# Nanobody substitutions against a DUF488 domain-containing protein

Target, a DUF488 domain-containing protein: MVRIKRMYDPPEPGDGRRLLTDRLWPRGMTKEAARIDDWIKELAPSTELRTWFGHDPARWDEFKARYKEELQAKADLLAKLRAEAKKGTITLLFAARDTEHNNAVVLKEMLE

Starting nanobody, numbered sequentially along the chain: EVQLVESGGGLVQAGGSLRLSCVASGIIDPENQMAWYRQPPGNERDWVATIALEEKDYADSVKGRFTVSRDNAKNTLYLQMNSLEPEDTATYYCWDIFLDIWGQGTLVTVSS

Here is the predicted structure of the unmutated complex.
């Protein structure tokens, strides 16, 4: 099962494996408070794409298409996560305030 | 194997300024996200500032008074602290977030 969750929301036992998939560490978080199991920066959008997107909902459809293209180079890593998600829950963590237009939403679509 | 060493702490009067340095013993990728944290006596470690390439971010309590910067040629992170207040008294730590390494800290004491 694949879940997505804001990094700033409290960790819960039902989260399973907690995976940060942003390129940058969330502002103000300590490692102790975050309780992540892994930080998979390799799955984050490129800096260029993230900066261009700027969390602008008007750019969402283009962002999704370009991010999915970037993820083609990560097929082995995505396959590993799909296999893990069949065995248990993984939770993709993100820092963005927009819970509907962020990289974790796209990753969840790719893993399901 | 990379180590971080903070320096520049000391005793300063309220309203004064200090510049902290964090020197890496080896080459640090200029794209690495680095941060300053501080631990007031008897309290938890609090976030102060973060720098990643061209992005800088600050805790509300220090915004406008503190400036983070880096000199990549010297593998050095800086924190310029102006208009210091007694509440800024803490041990200041630098953190290379990508490498997950911390310095040993430098004590700043601000007297009234």
């Amino acid at each position: 099962m694949v879940r997505i969750k804001r990094m700033y929301d409290p960790p819960e036992p039902g989260d399973g494996r907690r995976l940060l998939t942003d390129r940058l560490w969330p502002r103000g978080m300590t490692k102790e408070a975050a309780r992540i199991d892994d930080w998979i920066k390799e799955l984050a959008p490129s800096t260029e794409l993230r900066t261009w997107f700027g969390h602008d909902p008007a750019r969402w459809d283009e962002f999704k298409a370009r991010y999915k293209e970037e993820l083609q180079a990560k097929a082995d890593l995505l396959a590993k996560l799909r296999a893990e998600a069949k065995k248990g829950t993984i939770t993709l963590l993100f820092a963005a305030r927009d819970t509907e237009h962020n990289n974790a939403v796209v990753l969840k679509e790719m893993l399901e | 194997e990379v180590q971080l060493v903070e320096s520049g702490g000391g005793l300063v009067q309220a309203g004064g300024s200090l510049r902290l340095s964090c020197v890496a013993s080896g080459i640090i990728d200029p794209e690495n996200q680095m941060a300053w944290y501080r631990q007031p006596p008897g309290n938890e470690r609090d976030w102060v500032a973060t720098i990643a390439l061209e992005e800088k971010d600050y805790a509300d309590s220090v915004k406008g008074r503190f400036t983070v910067s880096r000199d990549n040629a010297k593998n050095t992170l800086y924190l310029q602290m102006n208009s210091l207040e007694p509440e800024d008294t803490a041990t200041y730590y630098c953190w290379d977030i990508f490498l997950d390494i911390w310095g040993q800290g430098t004590l700043v004491t601000v007297s009234s």

Every structure and outcome here is computed, with no laboratory measurement behind it.

## A to V at position 59, D to N at position 100

With V59 and N100, the nanobody is predicted to be a far poorer binder than the starting design, our current lead. Binder A59 has no steady contact, while D100 in CDR3 forms a salt bridge with target K31. Neutral asparagine gives up that pairing, but the mutant has no reliable pose to confirm a cause.

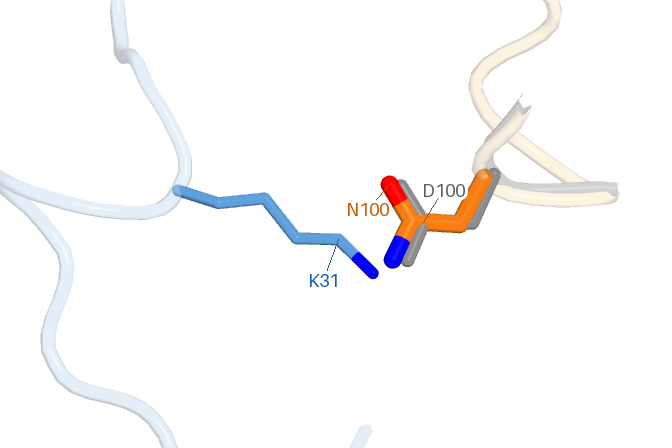
D to N at position 100 near target K31, overlaid on the earlier pose, with the old side chain gray, the new orange and the target blue. Each close-up shows one of several predicted models, with close polar atoms joined by dashes; the text goes by what most predictions agree on, which may be fewer bonds.

## E to D at position 31, D to N at position 100

Binder D31 and N100 sharply worsen predicted affinity. The binder's E31, in CDR1, has no consistent partner, and this mutant also lacks a dependable pose. The recurring N100 is a suspect, though it is not tested alone.

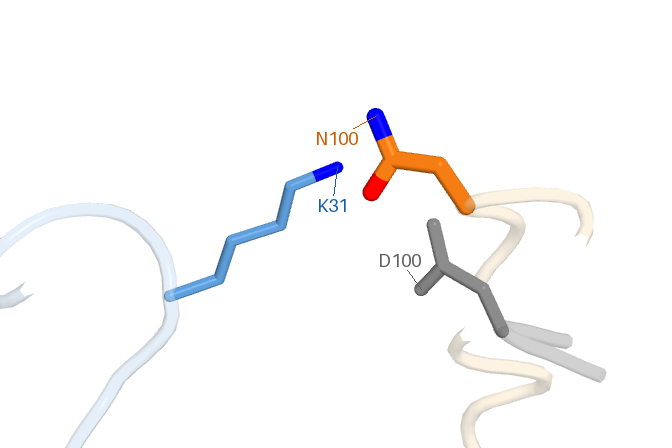
D to N at position 100, with target K31.

## I to P at position 97, D to N at position 100

Computationally, the mutant carrying P97 and N100 binds much less well than the current lead. Binder I97 in CDR3 rests against target W25 and W39. Proline offers less hydrophobic reach and constrains the backbone, which may disturb that fit; no clear pose emerges.

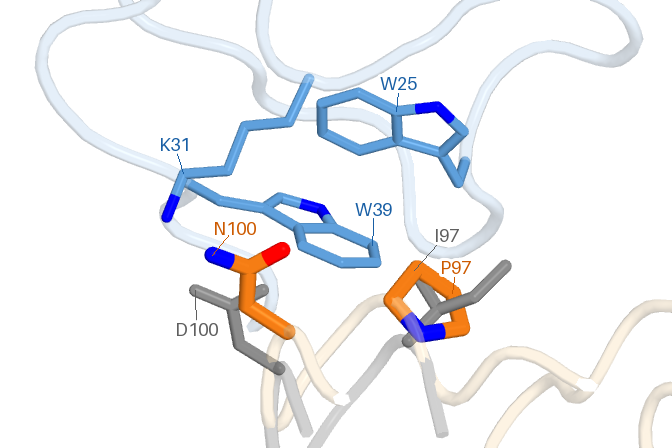
I to P at position 97 and D to N at position 100, with target W25, K31 and W39.

## D to A at position 57, W to E at position 95

Given A57 and E95, the nanobody is expected to bind far worse. Binder D57 in CDR2 pairs with target R27, and W95 in CDR3 lies against target W25 and K31. Losing either the charge or the broad aromatic surface could explain why the mutant finds no settled pose.

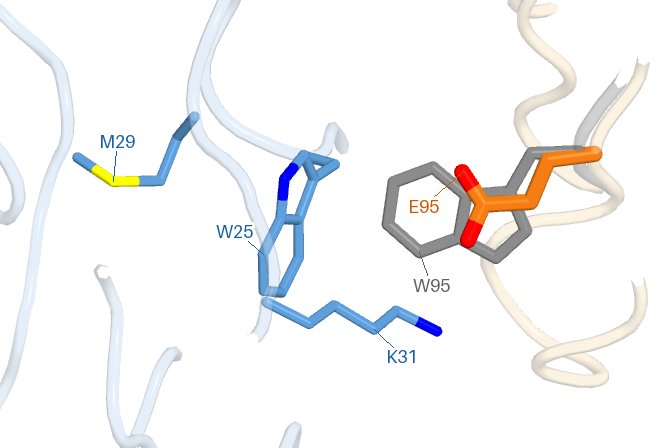
W to E at position 95, with target W25, M29 and K31.

## Q to W at position 33, D to E at position 100

The W33 and E100 mutant is predicted to be much weaker than the current lead, and its placement is uncertain. Binder Q33 in CDR1 touches target L24 and W25 and hydrogen-bonds to the W25 backbone. Tryptophan may be too bulky there, while glutamate keeps the charge facing target K31 but changes its reach.

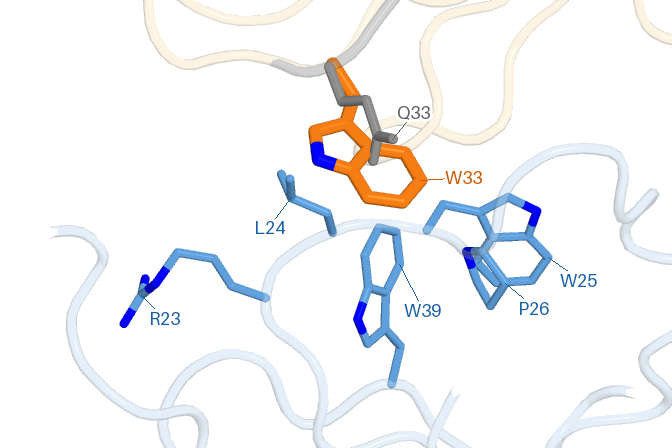
Q to W at position 33, overlaid on the earlier pose, with target R23, L24, W25 and W39.

## E to Y at position 55, F to Y at position 98

Predicted affinity falls steeply with binder Y55 and Y98. E55 in CDR2 forms a salt bridge with target R50, which tyrosine cannot reproduce. F98 in CDR3 sits against target W39 and K41, where an added hydroxyl needs room. Without a trustworthy pose, either substitution could be responsible.

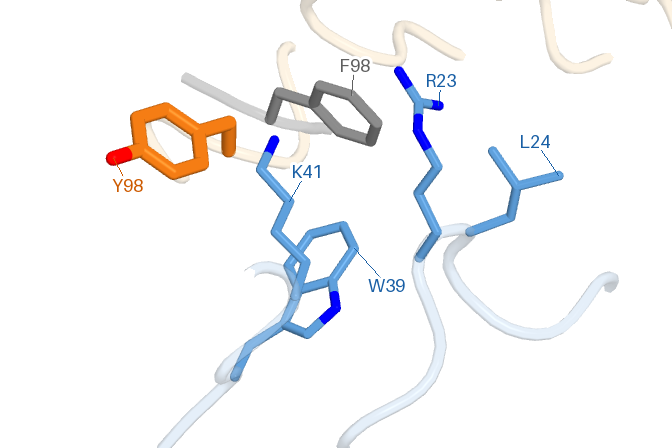
F to Y at position 98, with target R23, L24, W39 and K41.

## Q to A at position 33, F to Y at position 98

In the computation, binder A33 with Y98 compares very unfavorably with the current lead and yields no convincing pose. Alanine lacks the amide that binds the target's W25 backbone. Both mutants containing Y98 fare poorly, but each also removes a polar contact elsewhere.

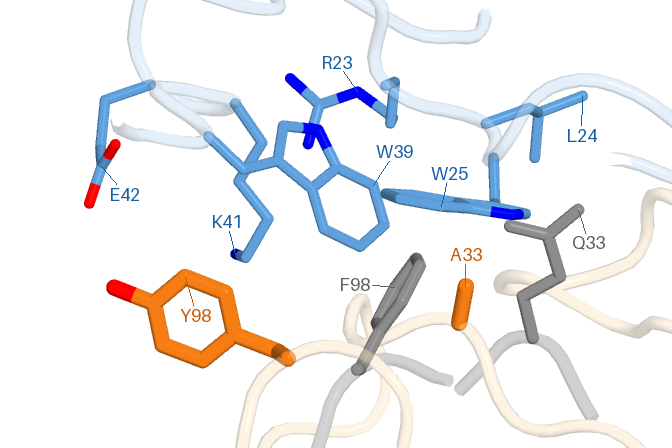
Q to A at position 33 and F to Y at position 98, with target L24, W25, W39 and K41.

## N to D at position 32, F to D at position 98

Given D32 and D98, the nanobody is predicted to bind better. Binder position 32 has no steady contact before or after. At position 98, a ring lying against target W39 and K41 becomes a carboxylate that forms a salt bridge with K41, a plausible but unisolated source of the gain.

Neighboring contacts shift too. Binder Q33 gains a hydrogen bond to the target's R23 backbone and trades packing on W25 for W39. Binder W95 reaches target T30, while D100 loses its salt bridge with target K31. This mutant becomes the current lead.

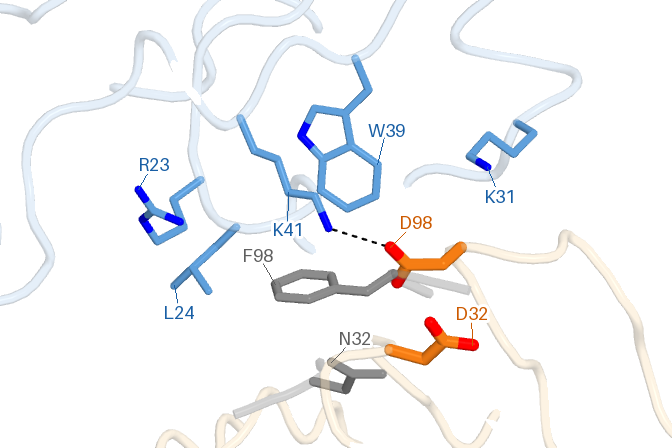
N to D at position 32 and F to D at position 98, with target R23, K31, W39 and K41.

## L to K at position 99, D to N at position 100

Adding K99 and N100 is expected to make a better binder than the current lead. Position 99 in CDR3 has no stable partner either way, and binder N100 rests against target K31 as D100 does, so the contacts do not explain the gain.

N100 also appears in three poor mutants, but with different accompanying substitutions. Here the salt bridge to target K31 is already gone, so removing the charge may cost little. Both substitutions join D32 and D98 in the current lead.

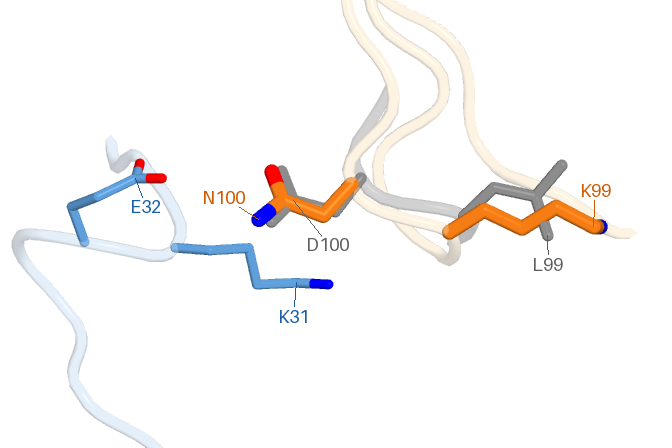
L to K at position 99 and D to N at position 100, with target K31 and E32.

## D to W at position 98, N to Q at position 100

Binder W98 with Q100 greatly lowers predicted affinity, leaving no reliable pose. In the current lead, D98 touches target W39 and pairs with K41. Tryptophan replaces that charge with bulk, and glutamine lengthens the side chain beside target K31.

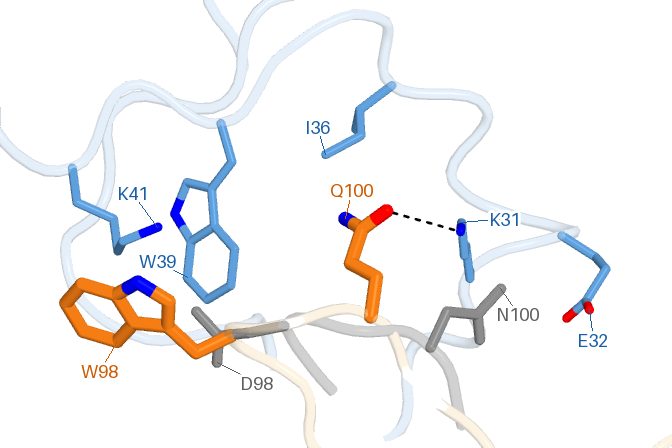
D to W at position 98 and N to Q at position 100, with target K31, W39 and K41.

## A to R at position 52, D to S at position 98

As modelled, the R52 and S98 mutant binds far less well, with no clear placement. Binder A52 in CDR2 only grazes target L24, and a long cation may suit this arginine-rich region poorly. Serine, although small and polar, cannot replace the salt bridge to target K41.

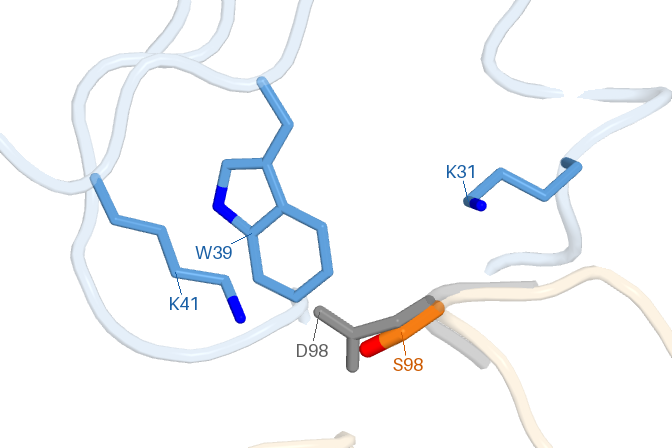
D to S at position 98, overlaid on the earlier pose, with target K31, W39 and K41.

## D to W at position 57, N to D at position 100

With W57 and D100, the nanobody is expected to bind much worse. Binder W57 packs against target L24 and R27 but loses the R27 salt bridge, and D100 only brushes target K31. Binder Y58 loses its hydrogen bond to R27, and Q33 leaves target W39. Binder E31 and D98 gain polar contacts with target R23, which apparently do not compensate.

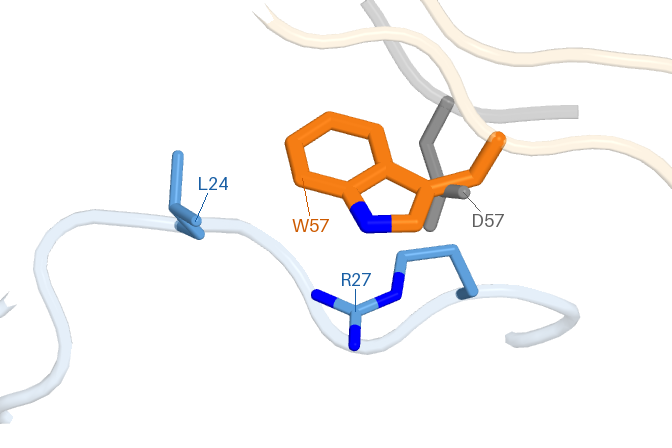
D to W at position 57, with target L24 and R27.

## D to V at position 57, D to F at position 98

V57 with F98 is predicted to give a far weaker binder, and its pose is unresolved. These hydrophobic side chains remove the salt bridges to target R27 and K41 together. F98 serves in the starting design, so a charge here seems helpful rather than indispensable.

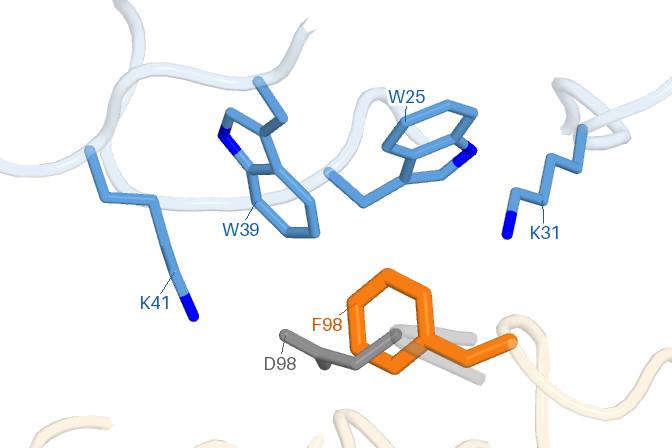
D to F at position 98, with target W25, K31, W39 and K41.

## Y to K at position 58, I to V at position 97

Predicted affinity worsens with binder K58 and V97. The smaller valine keeps isoleucine's packing on target W25 and W39 and its backbone hydrogen bond to K31. In CDR2, K58 loses the backbone hydrogen bond that Y58 makes to target R27, perhaps because like charges repel. Binder Y37 gains contact with target G28.

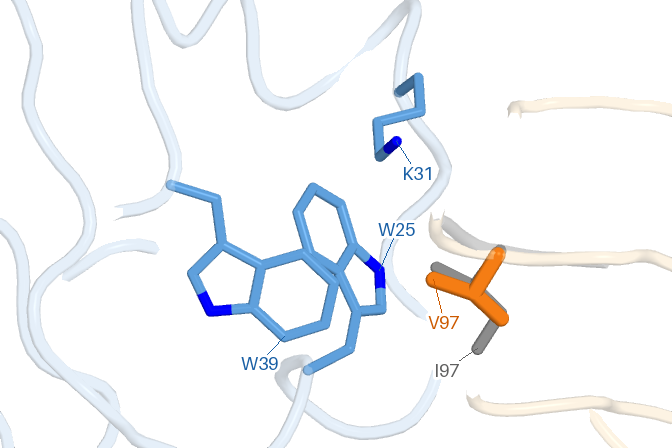
I to V at position 97, with target W25, K31 and W39.

## Y to D at position 58, I to L at position 97

Computationally, binder D58 with L97 falls far below the current lead. Yet D58 retains the backbone bond to target R27, L97 retains isoleucine's contacts, and binder Y37 additionally touches target T30. The contacts leave this loss unexplained.

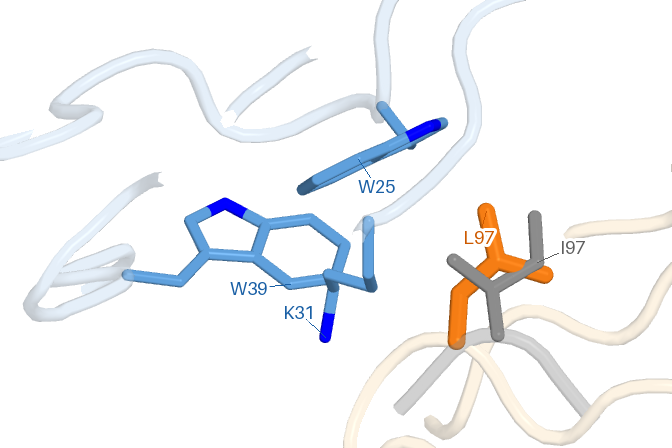
I to L at position 97, with target W25, K31 and W39.

## Q to L at position 33, Y to W at position 58

Given L33 and W58, the nanobody is predicted to bind far worse, with no dependable pose. Leucine resembles glutamine in size but cannot make its hydrogen bonds to the target's R23 and W25 backbone. The larger ring at position 58 may also disturb the backbone contact with target R27.

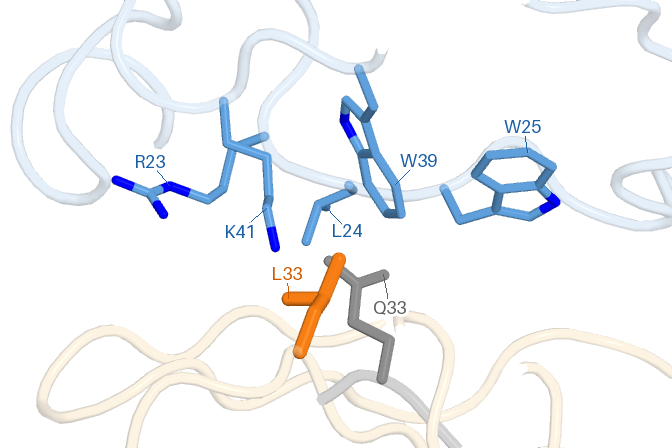
Q to L at position 33, with target R23, L24, W25 and W39.

## E to L at position 55, N to Q at position 100

The L55 and Q100 mutant is expected to be a much poorer binder. Binder L55 loses both the salt bridge to target R50 and the packing on L24, while Q100 still touches target K31. Binder Y37 picks up target T30, but Q33 slips from W39, W95 leaves T30, and I97 loses its bond to K31. The acid at position 55 may help hold the wider interface in place.

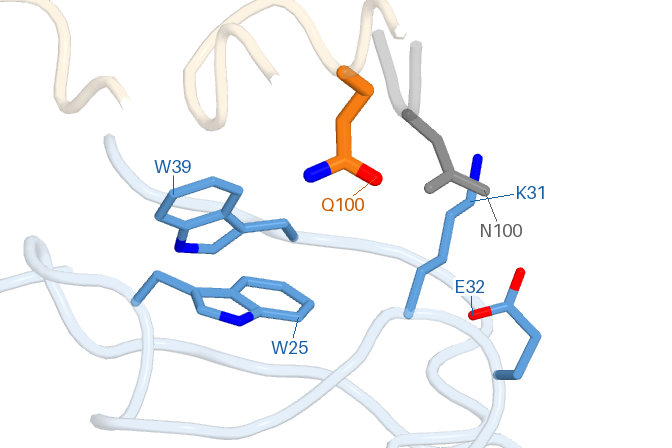
N to Q at position 100, with target W25, K31, E32 and W39.

## What this target wants from a binder

The best design carries D32, D98, K99 and N100. It is predicted to bind far better than the starting nanobody, with moderate confidence in the interface.

Final sequence: EVQLVESGGGLVQAGGSLRLSCVASGIIDPEDQMAWYRQPPGNERDWVATIALEEKDYADSVKGRFTVSRDNAKNTLYLQMNSLEPEDTATYYCWDIDKNIWGQGTLVTVSS

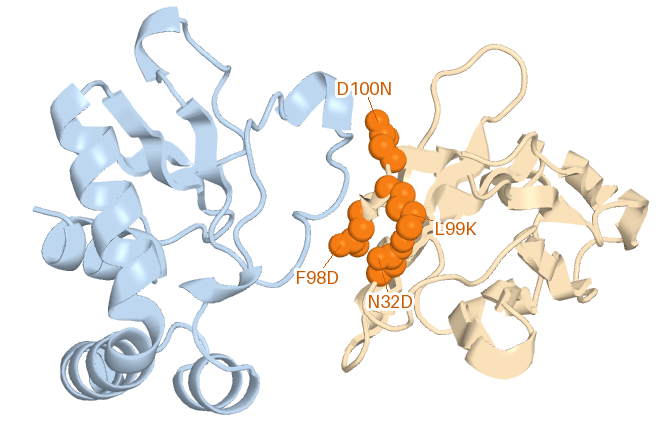
The final complex, with the target pale blue, the binder pale orange and the substituted side chains as orange spheres.

The predictions favor acids facing three target cations: binder E55 at R50, D57 at R27 and D98 at K41. They also favor hydrophobic packing, with binder W95 and I97 against target W25, I97 against W39, and framework W47 against R27 and G28.

Hydrogen bonds complete the fit. Binder Q33 and framework Y37 bind the target's loop backbone, while the backbones of binder Y58 and I97 engage target R27 and K31. Beside K31, a short neutral amide at position 100 is favored in combination with D98 and K99.

The predictions argue against neutralizing the three acids, replacing Q33 with a nonpolar residue, or assuming that similar side chains at position 97 are interchangeable. Because every mutant carries two substitutions, each of these preferences remains an inference.